# Editing an antibody Fv against BsmA

The starting design is an antibody Fv modelled against biofilm peroxide resistance protein BsmA from Enterobacterales. Structures and binding effects here are a prediction model's plausible guesses, not measurements.

Target: MLRALPAVTFSLSVTACGMLSDAPLPPPTEQAQLIGYAQTTTLKKIGTVSVTVSGGPDDADRAIQRQADEKGARYYTIVMKSEKTTLPGTWFSRAVLYR

Starting design: VH: EVQLVESGGGLVQPGRSLRLSCTASGFTFSSYDMDWVRQAPGKGLEWVAEILYGSLHGHTEYAESVKGRFTISRDDSKSIVYLQMNSLRTEDTALYYCTRENQLTLGDEDSYYMDVWGKGTTVTVSS VL: DIQMTQSPSSVSASVGDRVTITCRASQSVGTELNWYQQKPGKAPKLLIYKASTLQSGVPSRFSGSGSGTDFTLTISSLQPEDFASYFCQQSDELPYTFGGGTKVEME

The predicted pose of the binder on its target:
Amino acid sequence: MLRALPAVTFSLSVTACGMLSDAPLPPPTEQAQLIGYAQTTTLKKIGTVSVTVSGGPDDADRAIQRQADEKGARYYTIVMKSEKTTLPGTWFSRAVLYR
Amino acid sequence: EVQLVESGGGLVQPGRSLRLSCTASGFTFSSYDMDWVRQAPGKGLEWVAEILYGSLHGHTEYAESVKGRFTISRDDSKSIVYLQMNSLRTEDTALYYCTRENQLTLGDEDSYYMDVWGKGTTVTVSS
Amino acid sequence: DIQMTQSPSSVSASVGDRVTITCRASQSVGTELNWYQQKPGKAPKLLIYKASTLQSGVPSRFSGSGSGTDFTLTISSLQPEDFASYFCQQSDELPYTFGGGTKVEME
């Protein structure tokens, strides 16, 4: 059960149900959820967060998730994620938080 | 010296377009979110639009009164913020300010404020 | 949208007076409340952010207080350069919204 939902659902569910661009918001959970920019149009922005971490892009994703959860966001979208060219293995990421 | 200078305002008829520019200097422009705020003659201040810094595509937000008609954009290589204003209406008549938005995070608390303002550029929409 | 109500809309005062301006939000904004000063023909200038933190270069005669829905800007001893309009602004959520302003003018 702990391995129940592999990323297969997300990788296969890029299709719109007969409409372009707007997938419905996923149902709320106890954690903040990563969404696409098109899904943010009805949401209220409550802030931004940024992280700089050592490791890989997954480390930046985890740090953003922690910040979004800590700030009480229901949803977030990642607007920037990049490795610093002068510091290999250092990643910067930035997200917008929604209520 | 940190400075924002707006330009491109003028007198136009309803339904026409204008493009405002805001040239930034004295700070690392590509690390700041930017806003447009307007002030109608003899009135208070109204937030118009925001554009975030970032490499993906620049996230934007708009006041409901301008959504679909105005487009904020930025060129980080030139340190310029733009406001494309289409389908102008008489109620868009105002002095338009470019602002730098700052964020301060202390512990688990954030604050957002406009710490630098330009002098403004006047837009007059009348028949 | 969060509506910001300022009072009074104007106040006549003399140099040396203590001036108090209030701002009320239509819902709680925590401490996400900023104050700006605007002199005639000039752009607004940030005075206070996060309800009570003075912006660099702002004289200590300015102070801010409050949280939730009720906020106060105080000028402890009015100076000639303080005759201006003052605006509060919430930054808790978009759209950012401003109070209607308070004009402080010479008696």

Numbering runs sequentially along each chain. Heavy-chain Asp33, Glu50 and Asp110 form salt bridges with target Arg94, Lys45 and Lys71, respectively, while heavy-chain His59 rests on target Val79 and Val96. Light-chain Asp92 and Glu93 pair with target Arg99, and light-chain Leu94 lies against target Lys45.

## Round 1: heavy-chain L56I

Problem: Does moving a branch on this CDR-H2 side chain matter?

Solution: L56I ties with the starting design in silico. Both isomers only graze target Val79. The start remains the working design.

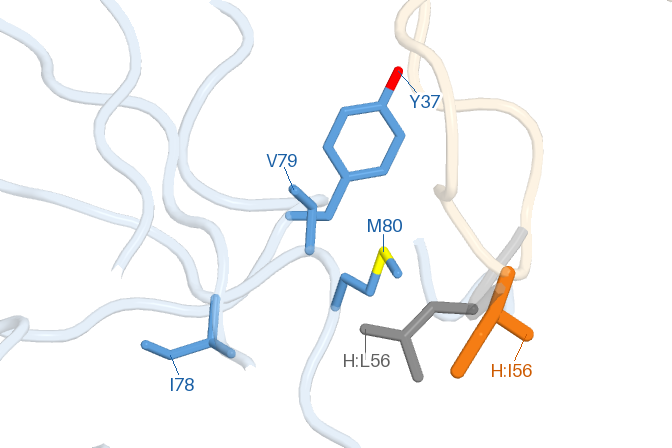
Heavy-chain L56I near target Val79, with the old side chain gray, the new orange and target residues blue. Each close-up shows one of several predicted models, with close polar atoms joined by dashes; the text follows the consensus of the predictions, so the two can differ.

## Round 2: heavy-chain D33Q and E50Y

Problem: What happens when two acids become neutral?

Solution: Together, D33Q and E50Y underperform badly in silico. The acids pair with target Arg94 and Lys45, and the variant has no reliable pose. Losing either bridge could be responsible.

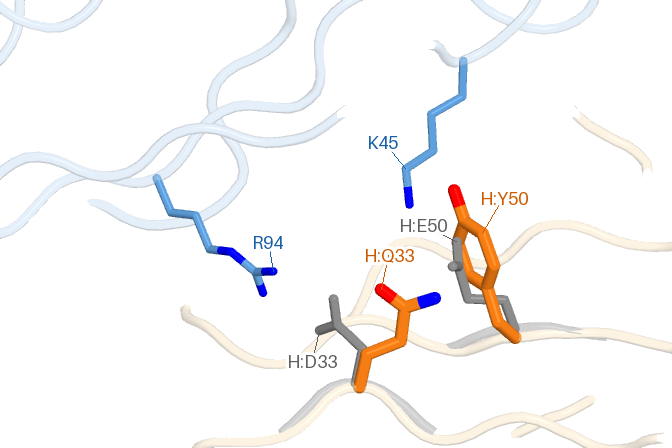
Heavy-chain D33Q and E50Y, laid onto the earlier pose beside target Lys45 and Arg94.

## Round 3: heavy-chain G54L

Problem: How does leucine fare in place of a CDR-H2 glycine?

Solution: G54L underperforms in silico. Glycine just brushes target Met80, and the variant cannot be placed confidently. The loop may need glycine's smallness or flexibility.

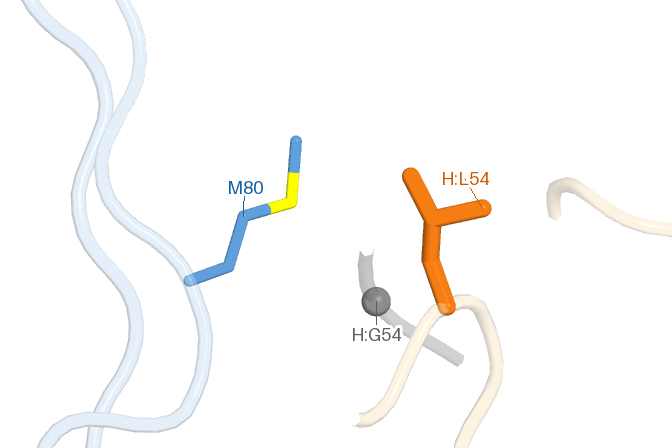
Heavy-chain G54L near target Met80.

## Round 4: heavy-chain D110T

Problem: What follows when threonine replaces this CDR-H3 acid?

Solution: In silico, D110T underperforms. Aspartate pairs with target Lys71, whereas the variant's pose is uncertain, perhaps because neutral threonine cannot supply that salt bridge.

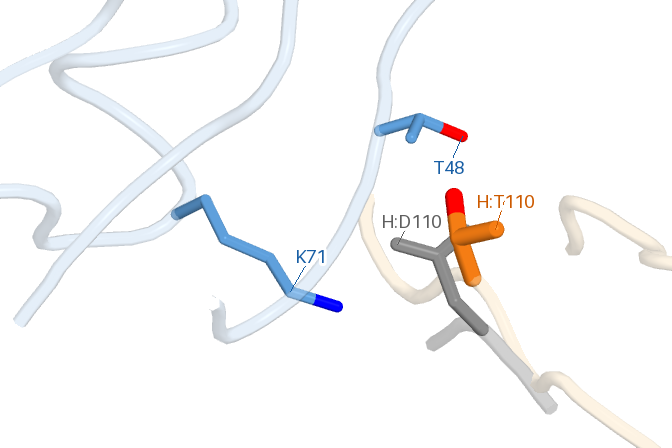
Heavy-chain D110T with target Thr48 and Lys71.

## Round 5: light-chain L94W

Problem: What does a large aromatic ring do in CDR-L3?

Solution: L94W outperforms the working design in silico and is carried forward. Leucine contacts only target Lys45; tryptophan spreads across Lys45, Ile46, Gly47 and Thr48, with a backbone hydrogen bond to Ile46. Broader coverage of this strand probably helps.

The pose also shifts. Target Lys45 trades heavy-chain Glu50 for heavy-chain Glu61 and the Thr60 backbone, while heavy-chain Tyr53 moves from target Arg94 to Met80.

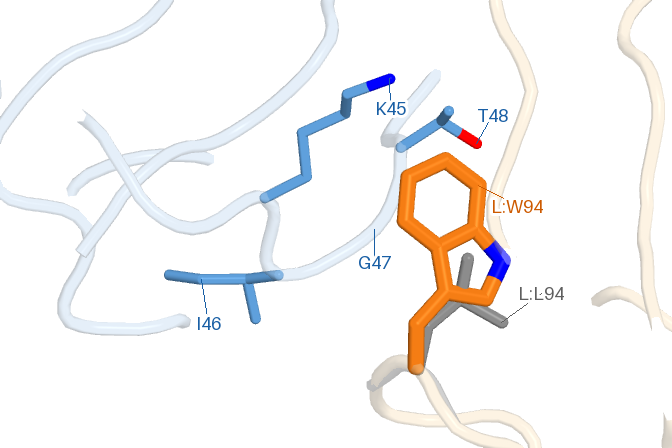
Light-chain L94W along target Lys45 to Thr48, with the old binder laid onto the new pose.

## Round 6: light-chain W94E

Problem: How does an acid compare at the same position?

Solution: W94E comes out about level in silico. Glutamate gives up the broad packing but forms a salt bridge and backbone hydrogen bond with target Lys45. The pose shifts, restoring the starting contacts of heavy-chain Glu50 and Tyr53. These gains seem to balance the losses, and tryptophan stays.

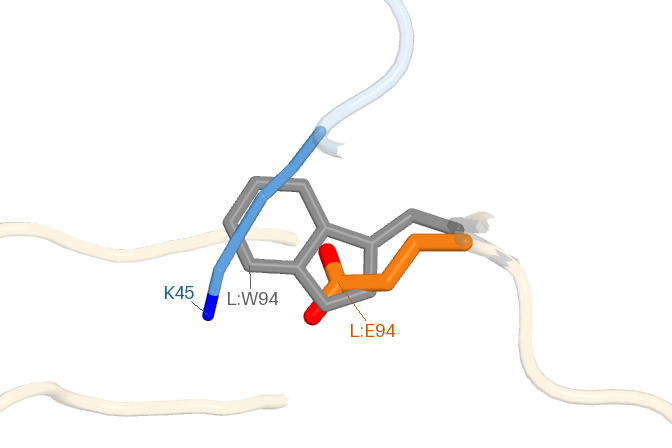
Light-chain W94E at target Lys45, with the old binder laid onto the new pose.

## Round 7: heavy-chain Y112V

Problem: What comes of shrinking a CDR-H3 tyrosine to valine?

Solution: Y112V makes little difference in silico. Tyrosine hydrogen-bonds to target Thr48 and Ser50, while valine makes no lasting contact. New packing elsewhere, including heavy-chain Leu106 against target Thr52, may compensate. Tyrosine is retained.

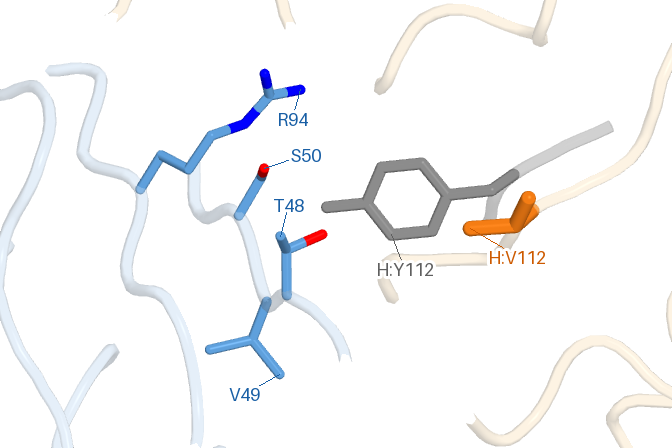
Heavy-chain Y112V near target Thr48 and Ser50.

## Round 8: light-chain E93L

Problem: What if this CDR-L3 acid becomes hydrophobic?

Solution: E93L outperforms in silico and joins the working design. Glutamate touches target Ile46 and pairs with Arg99; leucine sits against target Ile46 and Lys71. Isoleucine and lysine's hydrocarbon stem offer a nonpolar surface, and covering it apparently outweighs losing both the Arg99 bridge and that between heavy-chain Glu61 and target Lys45.

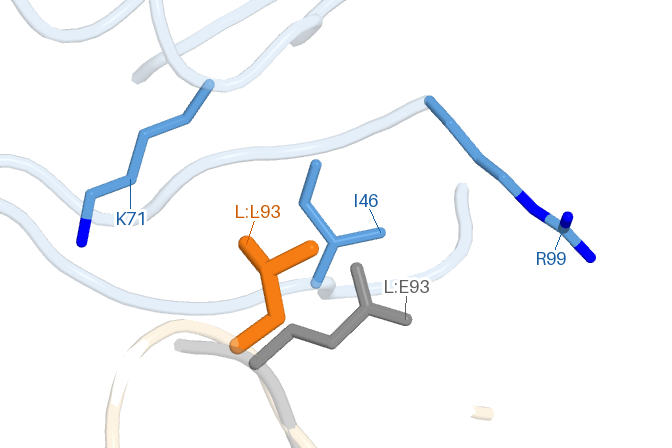
Light-chain E93L among target Ile46, Lys71 and Arg99.

## Round 9: heavy-chain H59F and light-chain W94N

Problem: How do a less polar ring and a small amide combine?

Solution: H59F with W94N underperforms in silico. Phenylalanine keeps histidine's contacts with target Tyr37, Val79 and Val96, adding Thr77. Asparagine hydrogen-bonds to target Lys45 and keeps the Ile46 backbone bond but uncovers Gly47 and Thr48. That lost packing may matter, though neither edit is tested alone.

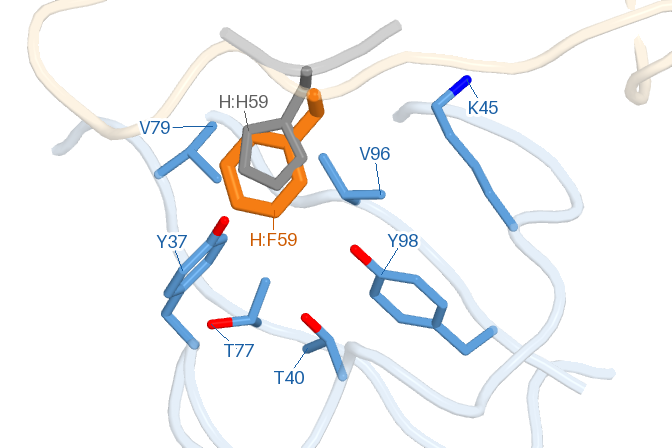
Heavy-chain H59F near target Tyr37, Thr77, Val79 and Val96.

## Round 10: heavy-chain D33L

Problem: Can leucine stand in for the CDR-H1 aspartate?

Solution: D33L underperforms by a wide margin in silico. It removes the charge that pairs with target Arg94, and no dependable pose emerges. Together with round 2, this suggests that the bridge is an anchor.

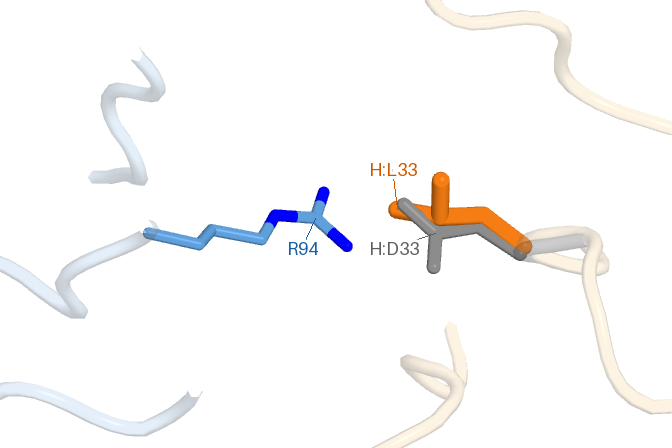
Heavy-chain D33L, laid onto the earlier pose beside target Arg94.

## Round 11: light-chain L93I

Problem: Are leucine and isoleucine interchangeable here?

Solution: The L93I variant underperforms in silico. Leucine reaches target Ile46 and Lys71, but isoleucine merely skims Ile46, and heavy-chain Tyr112 loses its bond to target Ser50. Branching nearer the backbone probably spoils the fit.

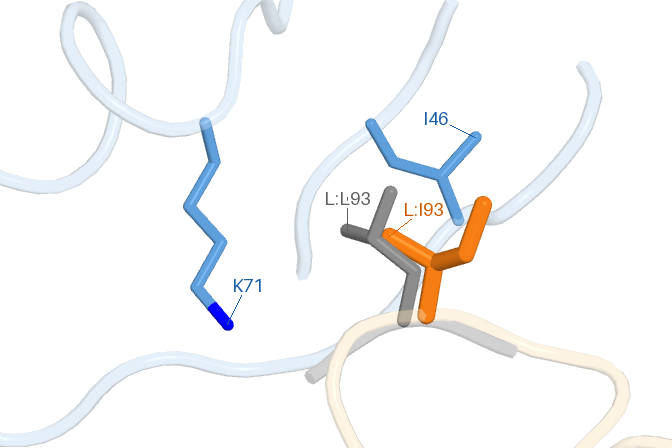
Light-chain L93I with target Ile46 and Lys71.

## Round 12: heavy-chain L52D

Problem: What does another acid do near target Arg94?

Solution: In silico, L52D underperforms severely. Leucine lies against target Thr48 and Arg94; the variant has no trustworthy pose. Aspartate may sacrifice that packing and crowd negative charge near heavy-chain Asp33.

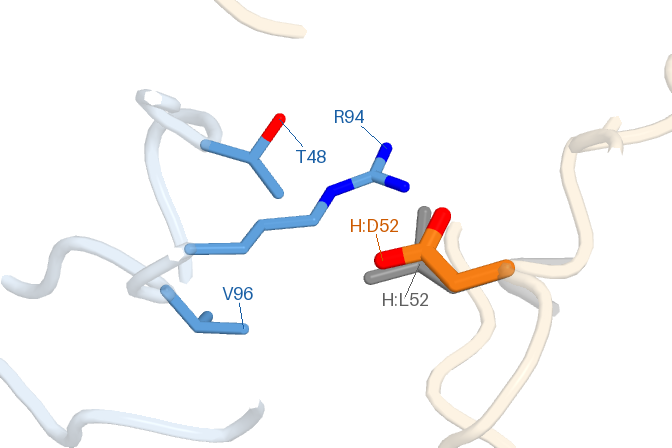
Heavy-chain L52D near target Thr48, Arg94 and Val96.

## Round 13: heavy-chain G58V and T105S

Problem: What results from enlarging one loop residue and trimming another?

Solution: G58V and T105S jointly outperform in silico, and both are kept. Valine lightly touches target Tyr37, where glycine has no stable contact. Serine, like threonine, lies against target Ser50 and Val51, but its hydrogen bond goes to Thr52 instead of Ser50. Heavy-chain Tyr112 gains a bond to the target Ser50 backbone. The rearranged bonds may help, but neither edit can be credited separately.

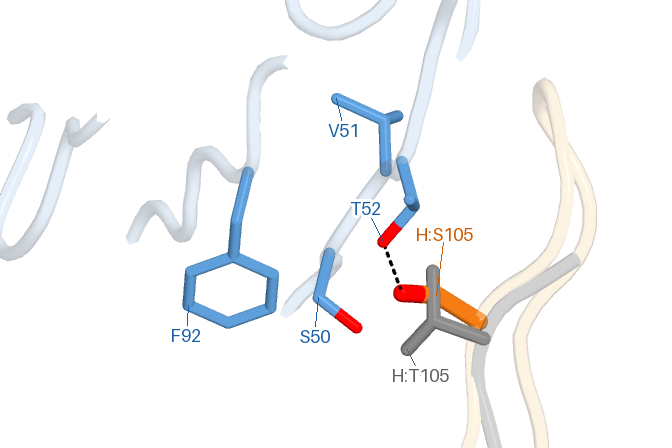
Heavy-chain T105S beside target Ser50, Val51 and Thr52.

## Round 14: heavy-chain D110T

Problem: How does this edit fare in the current working design?

Solution: D110T now performs about evenly in silico. Aspartate no longer pairs with target Lys71 and instead hydrogen-bonds to the target Ser50 backbone, as threonine also does. That changed role plausibly explains the contrast with round 4. Aspartate stays.

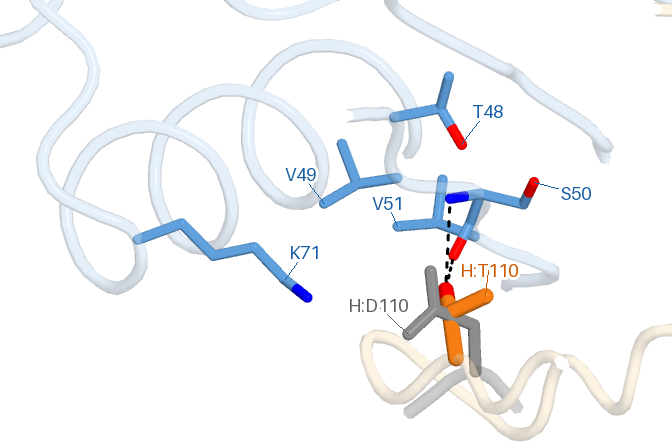
Heavy-chain D110T near target Ser50 and Lys71.

## Round 15: heavy-chain G107S

Problem: What does adding a small side chain here do to CDR-H3?

Solution: G107S underperforms the working design in silico. Both residues bond backbone to backbone with target Thr52, and the variant adds contacts nearby, so the contacts do not explain the decline.

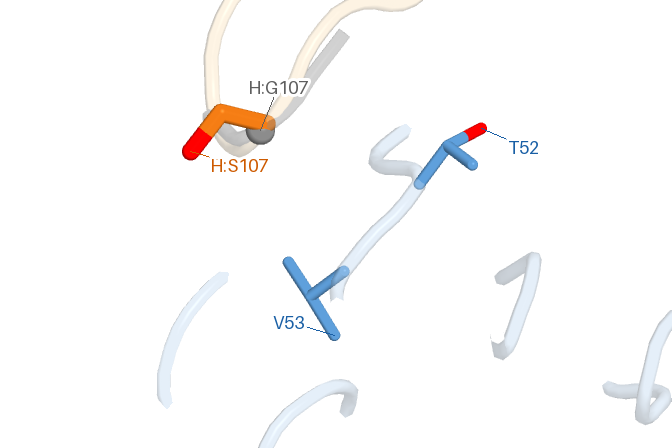
Heavy-chain G107S beside target Thr52 and Val53.

## Round 16: heavy-chain D110N and light-chain D92E

Problem: What if one acid is neutralized and another lengthened?

Solution: The D110N and D92E pair underperforms in silico. Asparagine exchanges the bond to the target Ser50 backbone for one to Gln67, plus packing against Val49 and Ser50. Glutamate preserves the bonds to target Lys71 and adds packing there. Which edit costs more is unclear.

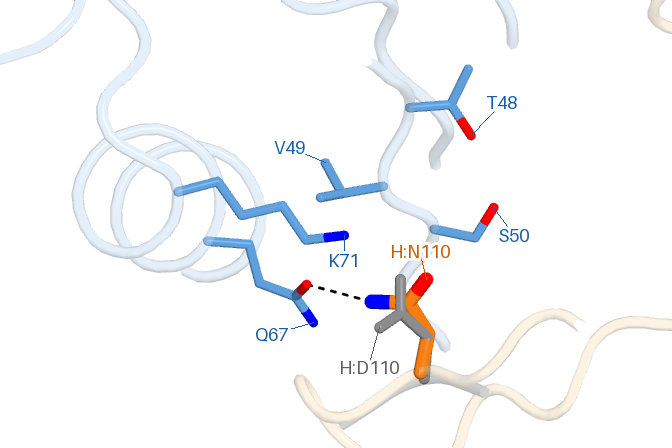
Heavy-chain D110N with target Val49, Ser50 and Gln67.

## Round 17: heavy-chain S105G and D108F

Problem: How does CDR-H3 respond to a glycine and an aromatic ring?

Solution: S105G with D108F underperforms heavily in silico. Glycine bonds to target Thr52 through its backbone but lacks serine's packing against Ser50 and Val51. Phenylalanine meets target Ala63 and keeps a backbone bond to Gln67, but forfeits aspartate's salt bridge with Arg66. Either loss could contribute.

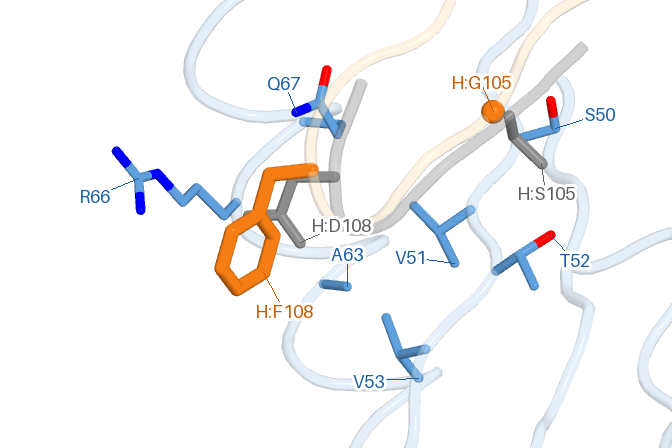
Heavy-chain S105G and D108F near target Ser50, Thr52, Ala63 and Arg66.

## The final design

The best design carries heavy-chain G58V and T105S with light-chain E93L and L94W. It far outperforms the start in silico, and its interface is predicted with confidence.

Final design: VH: EVQLVESGGGLVQPGRSLRLSCTASGFTFSSYDMDWVRQAPGKGLEWVAEILYGSLHVHTEYAESVKGRFTISRDDSKSIVYLQMNSLRTEDTALYYCTRENQLSLGDEDSYYMDVWGKGTTVTVSS VL: DIQMTQSPSSVSASVGDRVTITCRASQSVGTELNWYQQKPGKAPKLLIYKASTLQSGVPSRFSGSGSGTDFTLTISSLQPEDFASYFCQQSDLWPYTFGGGTKVEME

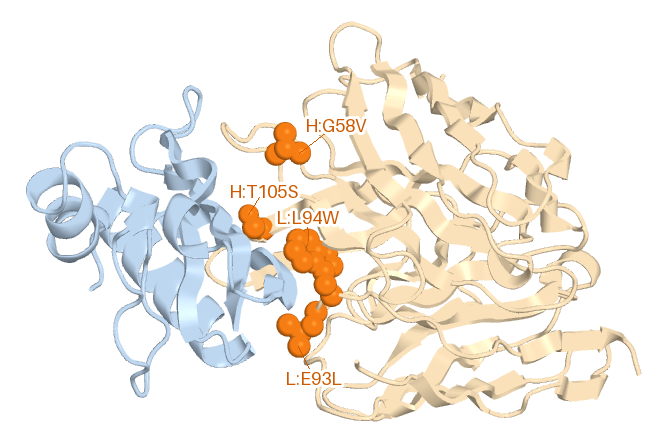
The final complex, with the target pale blue, the binder pale orange and changed side chains as orange spheres.

## What BsmA wants from a binder

The predictions favor acids facing the target's basic residues: heavy-chain Asp33 at Arg94 most clearly, with heavy-chain Asp108 at Arg66 and light-chain Asp92 at Lys71. They also favor well-fitted packing: heavy-chain Leu52 against target Thr48 and Arg94, light-chain Leu93 against target Ile46 and Lys71, and light-chain Trp94 along target Lys45 to Thr48, although glutamate there does comparably. Small heavy-chain residues Ser105 and Gly107 supply hydrogen bonds to target Thr52.

The predictions argue against removing the charge at heavy-chain 33, placing an acid at heavy-chain 52, enlarging heavy-chain Gly54 or Gly107, or using isoleucine at light-chain 93.